Minibinder mutations against Methanocella ADP-ribose pyrophosphatase

The binder covers a mostly helical surface of ADP-ribose pyrophosphatase from Methanocella, where hydrophobic side chains lie among charged and polar ones. All structures and changes in binding described here come from computation, with nothing measured.

Target sequence: MVERFIVACYGIVLKDHCLLMVRQGKGHWAGKWILPGGKLESGETLEACVEREIFEETCCRAKAVRQLATISSYSPESLFEKQVVLVFYLCEYLEGEPVRGDGVRAAAWIGEDQFTRLAINETVPQQVFNAVSSACLDTSRFPAVFFNFAGPRGEPLQVK

The starting binder, 74 residues long: SNRFIIFAILKNLVRDELKARGEFTPEVRRRYLEAYDRAVREAETKEEHAEILLREAPVPPEFREEFRRRVRAL

This is the structural model for those sequences.
């Protein structure tokens, strides 16, 4: 039987030192806080996918600026026979205030300390935590204001 | 202050091992949260921040020097 592959795109959107997040309603991460995003549909680019999903889930508009990471992930027990490719984009906030949309239980701006508390309690999946941490370390592409969510300076850093 | 990044380094070093030992319990997570909050209130440098986390959270001894090394490299 041919194994199925899913491409899902997620957006890291910052405004005023807060991260745009959604609480997933159903699916693999039901009840968890994740980045807005979802499955690539036929006929759209990766950038269009993430921009569409951000609007559908949060009513916010954002523009994909740079692909930050692509991760191959084999989902736990609930996704047997499926391989998921997760694509993370750094996005520029354009407009709108978070209002929960289709398929999500909540949409909100999440500050640094609240994000940390959610992550400690495993309410943010590790893959999402890793993507956000990596974005905060990648200072070469963004102004100091954007970087201030997680770090003291806008310079790129190497862990080690 | 690199408070989020310093915590992220620590979590990524220890999480899988603590879970494998059955030690990433609600009580241990609460201690990590309390350590984070204390470091945010009290630390003035990245080194102080790391030492507060190591003092206040149940960090396995084998990760302590690697954590310090990574924080110094920030």
């Amino acid at each position: 039987m041919v194994e199925r592959f899913i491409v899902a795109c997620y957006g890291i959107v910052l405004k005023d030192h807060c991260l745009l997040m959604v609480r997933q309603g159903k699916g693999h991460w039901a009840g968890k806080w994740i980045l807005p995003g979802g499955k690539l549909e036929s006929g759209e680019t990766l950038e269009a996918c993430v921009e569409r999903e951000i609007f559908e889930e949060t009513c916010c508009r954002a523009k994909a600026v740079r692909q930050l990471a692509t991760i191959s992930s084999y989902s736990p027990e609930s996704l047997f026979e499926k391989q998921v490719v997760l694509v993370f984009y750094l996005c520029e906030y354009l407009e709108g205030e978070p209002v929960r949309g289709d398929g999500v239980r909540a949409a909100a701006w999440i500050g640094e300390d609240q994000f940390t508390r959610l992550a400690i309690n495993e309410t943010v999946p590790q893959q999402v935590f890793n993507a956000v941490s990596s974005a905060c370390l990648d200072t070469s592409r963004f102004p100091a204001v954007f970087f201030n969510f997680a770090g003291p300076r806008g310079e790129p850093l190497q862990v080690k | 202050s690199n408070r989020f990044i310093i915590f992220a380094i620590l979590k990524n070093l220890v999480r899988d091992e603590l879970k494998a030992r059955g030690e990433f319990t609600p009580e241990v997570r609460r201690r990590y949260l309390e350590a984070y909050d204390r470091a945010v209130r009290e630390a003035e440098t990245k080194e102080e921040h790391a030492e507060i986390l190591l003092r206040e959270a149940p960090v396995p001894p084998e990760f302590r020097e690697e954590f310090r090394r990574r924080v110094r490299a920030l």

Binder helix 1 runs past target F115, F129 and S133, while helix 2 faces target D113, R117 and I120. Each mutant is made from, and compared with, the baseline, meaning the best design so far. Mutations always refer to the binder.

With S1A, R29Y and D37H together, computed binding goes down sharply. No reliable pose emerges. In helix 2, R29 had rested on target I120 and N121, and D37 had formed a salt bridge with target R117, while S1 had no stable contact. Losing the bridge may matter, but the mutations cannot be separated.

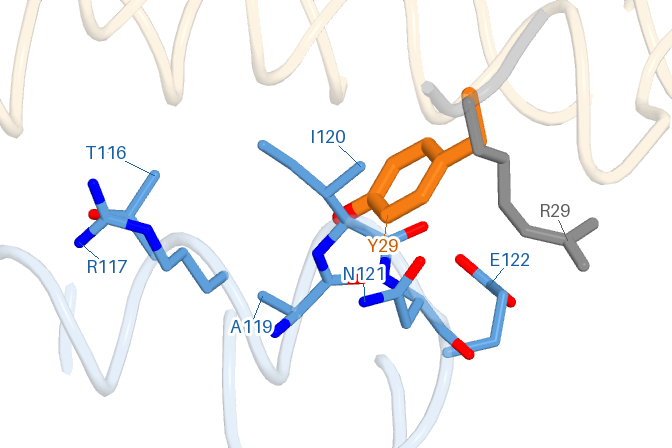
R29Y overlaid on the baseline pose near target I120, N121 and E122, with the old side chain gray, the new one orange and target residues blue. These views use one predicted model apiece and draw its polar contacts as dashes; the text counts only contacts that most of the models share.

The mutant I5A, F24Y, L33A is predicted to stabilize the complex greatly. In the loop, Y24 keeps the phenylalanine's packing on target E122, and its hydroxyl allows a new hydrogen bond to the backbone of target I120. The alanines only graze target L137 and I120, where the larger residues had packed. The hydrogen bond is a plausible contributor, though its share is unknown. All three mutations enter the baseline.

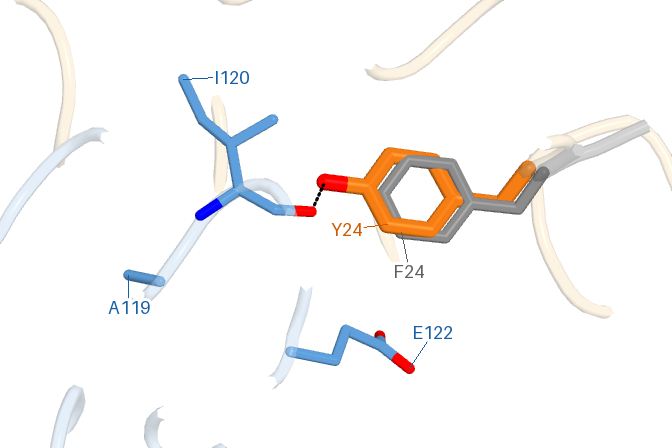
F24Y beside target A119, I120 and E122.

Predicted binding is far weaker with K19R, A33Y and Y36N, and the binder cannot be placed with confidence. Baseline K19 pairs with target E122, and Y36 hydrogen-bonds to target D113 and packs on T116. Asparagine may be too short to replace that tyrosine, or a ring at position 33 may crowd target I120.

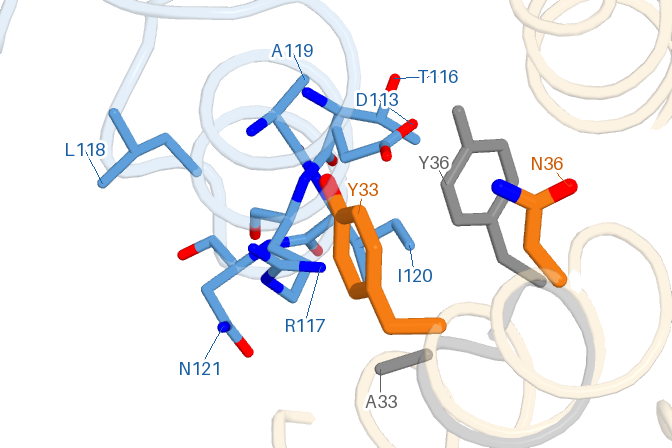
Y36N and A33Y overlaid on the baseline pose near target D113, T116, R117 and I120.

R29K alone is predicted to be advantageous. The helix 2 arginine lay against target I120 and N121, whereas lysine packs on target E122 and forms a salt bridge with it. Binder R15 gives up its own bridge to that glutamate, and binder F7 gains packing on target F129. Lysine seems to place its charge well here, and it is carried forward.

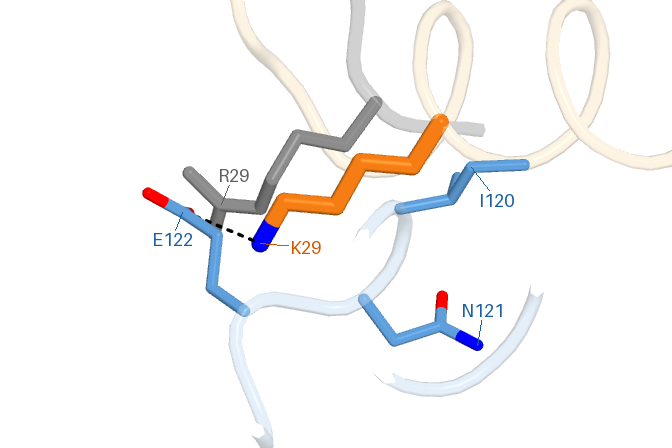
R29K with target I120, N121 and E122.

D37Q is predicted to be very damaging. The neutral glutamine hydrogen-bonds to target D113, but the aspartate's salt bridge with target R117 is gone, as is the bridge from binder R3 to target D113. New contacts along helix 1 do not compensate, suggesting that position 37 needs its negative charge.

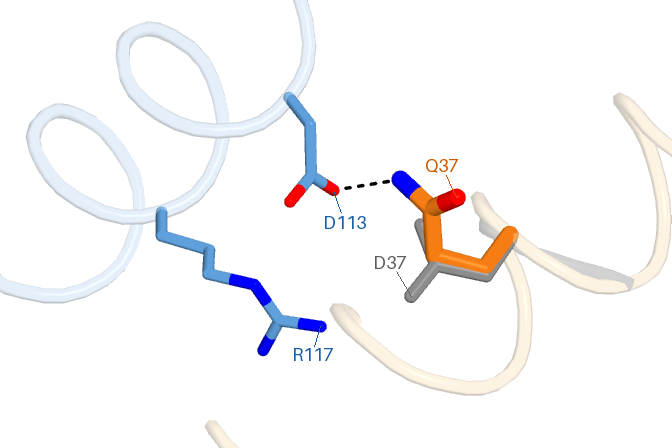
D37Q near target D113 and R117, with the old binder overlaid on the new pose.

Combining I9V, K29V and A33I leaves computed binding about the same. V9 loses the isoleucine's contact with target L137. V29 trades the bridge to target E122 for packing on I120 and N121, while I33 reaches target R117 as well as I120. Binder R15 pairs with target E122 again, so gains and losses may cancel. The baseline stays.

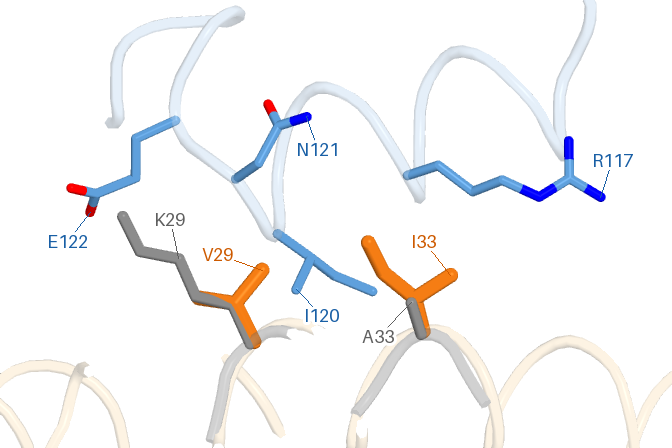
K29V and A33I among target R117, I120, N121 and E122.

A5E, N12H and Y24V together are predicted to destabilize the complex severely, leaving no dependable pose. A5 and N12 in helix 1 had only brushed the target. Valine cannot make the hydrogen bond from Y24 to the backbone of target I120, and E5 would put a charge near hydrophobic target L137. Either could contribute.

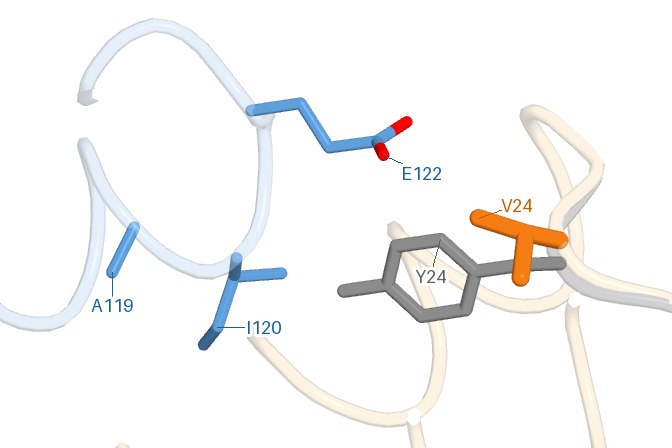
Y24V overlaid on the baseline pose beside target A119, I120 and E122.

For F7I, K19I and Y36F, predicted binding is much weaker. With no trustworthy pose, only the old contacts offer clues. The mutant removes the F7 ring from target T116, I120 and F129, the K19 charge from target E122, and the Y36 hydroxyl from target D113. How much each loss costs is unresolved.

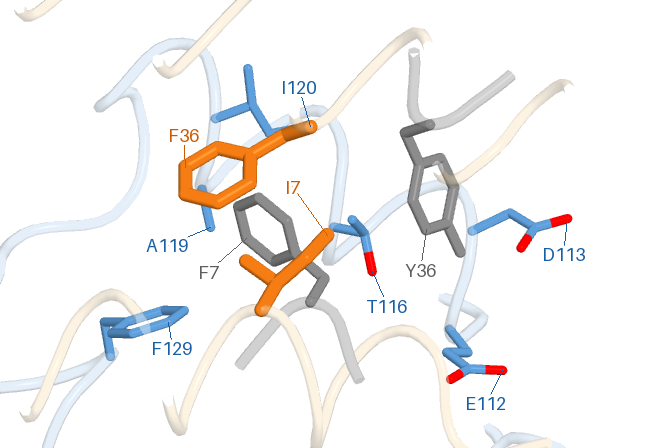
F7I and Y36F with target D113, T116, I120 and F129.

R3D makes computed binding go down steeply. Near the start of helix 1, arginine forms salt bridges with target E112 and D113. Aspartate puts a like charge beside both, and the expected repulsion apparently outweighs its new bridge to target R153.

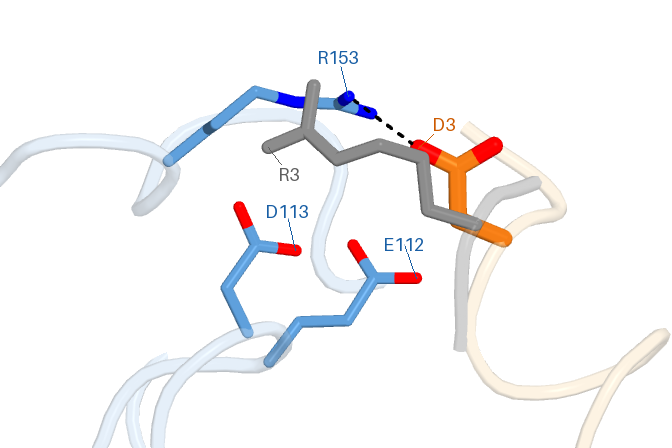
R3D near target E112, D113 and R153.

F4H is predicted to be highly damaging. The mutant has no convincing pose. Baseline F4 sits in a largely hydrophobic pocket that includes target F115, F129, V132, C136 and F149. Histidine is also aromatic, but is probably too small and polar for this site.

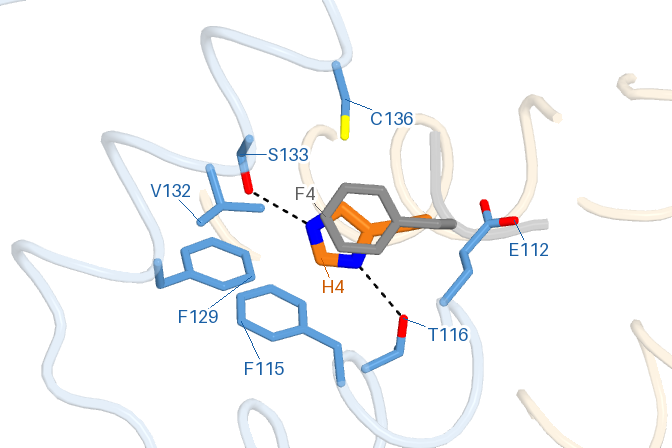
F4H among target F115, F129, V132, S133 and C136.

With F4E, predicted binding is again far weaker, and the pose is uncertain. Glutamate would replace the ring's packing with a negative charge in the same pocket, close to target E112. Burying a carboxylate there is likely to be costly.

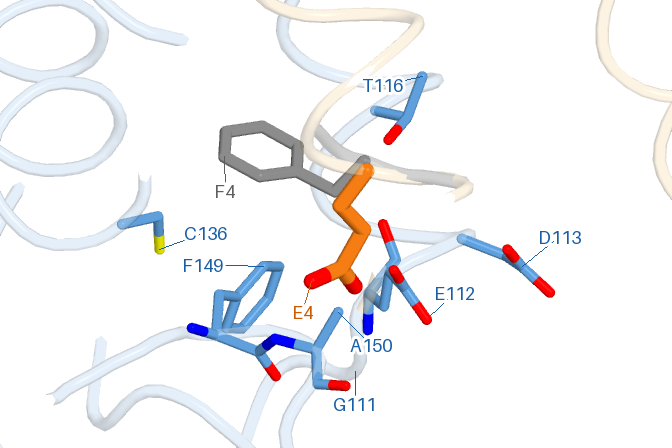
F4E overlaid on the baseline pose near target E112, D113, C136 and F149.

Computed binding goes up with K11F. The helix 1 lysine had hydrogen-bonded to target Q126 and lain against F129, while phenylalanine packs on target A119 and F129. Binder D16 takes over hydrogen bonding to target Q126, and binder N12 gains a bond to target S133. A ring appears to suit this nonpolar patch, and F11 joins the baseline.

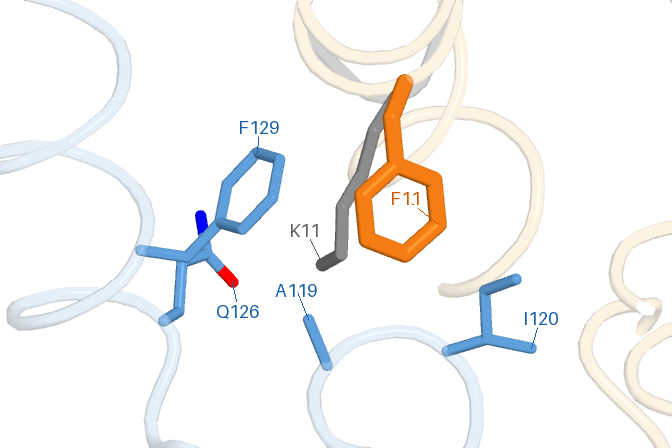
K11F with target A119, I120, Q126 and F129.

F4R is predicted to destabilize the complex substantially. Arginine packs only on target E112, abandoning the hydrophobic pocket that F4 filled. The binder shifts, and its N12 and D16 lose their hydrogen bonds to target S133 and Q126. As with histidine and glutamate, a polar side chain seems a poor match for the pocket.

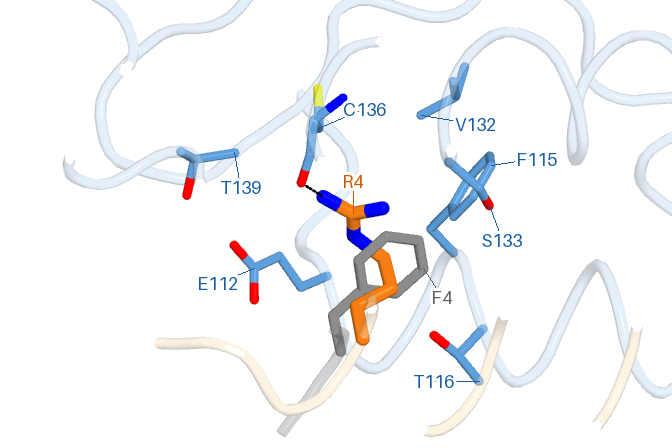
F4R near target E112, F115, V132 and C136.

Predicted binding is weaker for R15L, D16N and K29R. In helix 1, L15 loses the arginine's packing on target Q126 and hydrogen bond to N130, though N16 still bonds to target Q126. R29 keeps the bridge to target E122 but packs on N121 instead of I120 and E122. Since K29R reverses an earlier gain, it may share responsibility with R15L.

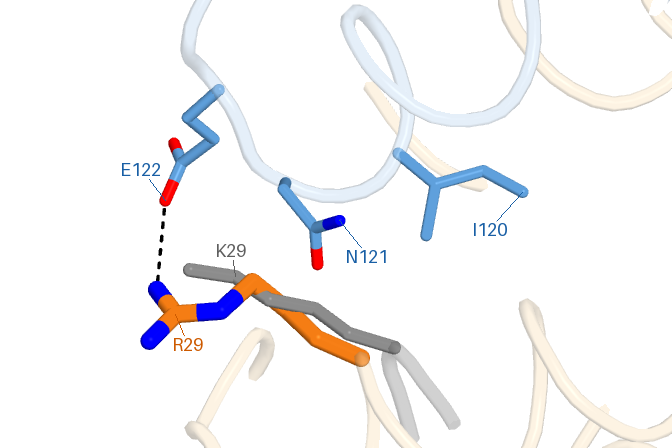
K29R beside target I120, N121 and E122.

V40A is predicted to be tolerated, with little change either way. This helix 2 valine only skims target D113, and alanine makes no lasting contact, as befits a position at the edge of the interface. The baseline keeps valine.

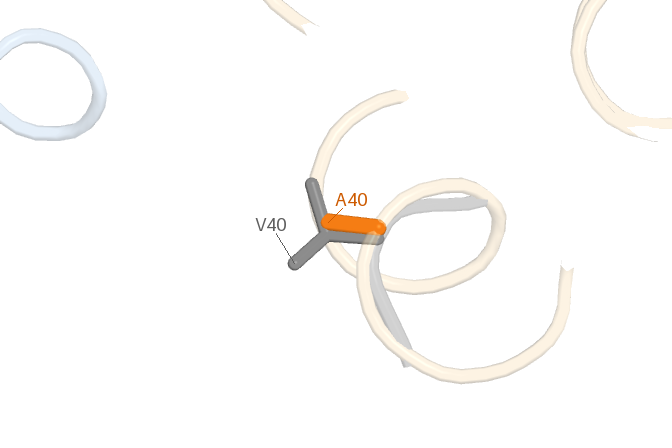
V40A, with the old binder overlaid on the new pose and no target residue near enough to draw.

With F7L, computed binding goes down a long way. Leucine still packs on target T116 and I120 but misses F129, and binder N12 and R15 lose contacts with target S133 and Q126. Contact with target F129 cannot be the whole explanation, since F7 also loses it in the neutral V40A mutant. The ring's size and flat shape may help seat helix 1.

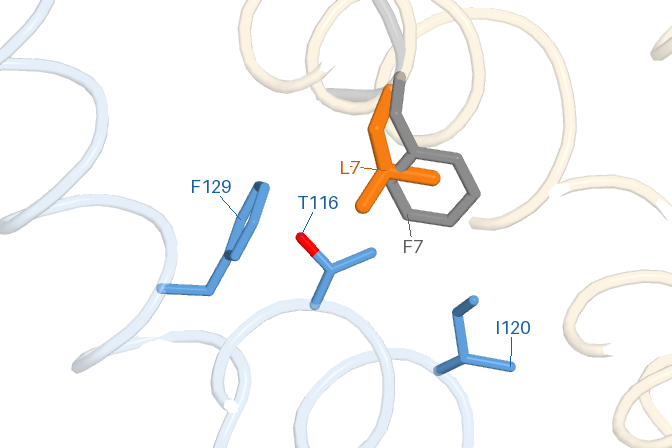
F7L with target T116, I120 and F129.

The best design carries I5A, F24Y, L33A, R29K and K11F. Its predicted binding is far stronger than that of the starting binder, and its interface is modelled with confidence.

Final sequence: SNRFAIFAILFNLVRDELKARGEYTPEVKRRYAEAYDRAVREAETKEEHAEILLREAPVPPEFREEFRRRVRAL

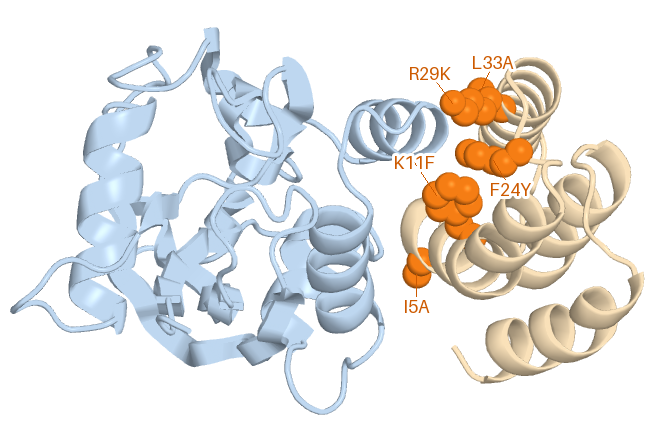
The final complex, with the target pale blue, the binder pale orange and side chains that differ from the start shown as orange spheres.

The predictions favor a core of phenylalanines on binder helix 1: F4 in the pocket around target F115, V132 and F149, F7 against target T116 and I120, and F11 on target A119 and F129. Around it they favor complementary charges, with binder R3 facing target E112 and D113, binder D37 facing target R117, and binder K29 facing target E122. Binder Y24 and Y36 add packing and hydrogen bonds, and binder R15 and K19 add polar contacts, though these residues are tested only in combinations. Small side chains appear acceptable at binder positions 5, 33 and 40. The changes predicted to be worth avoiding are polar or charged residues at binder position 4, leucine in place of the ring at 7, a negative charge at 3, and loss of the acid at 37.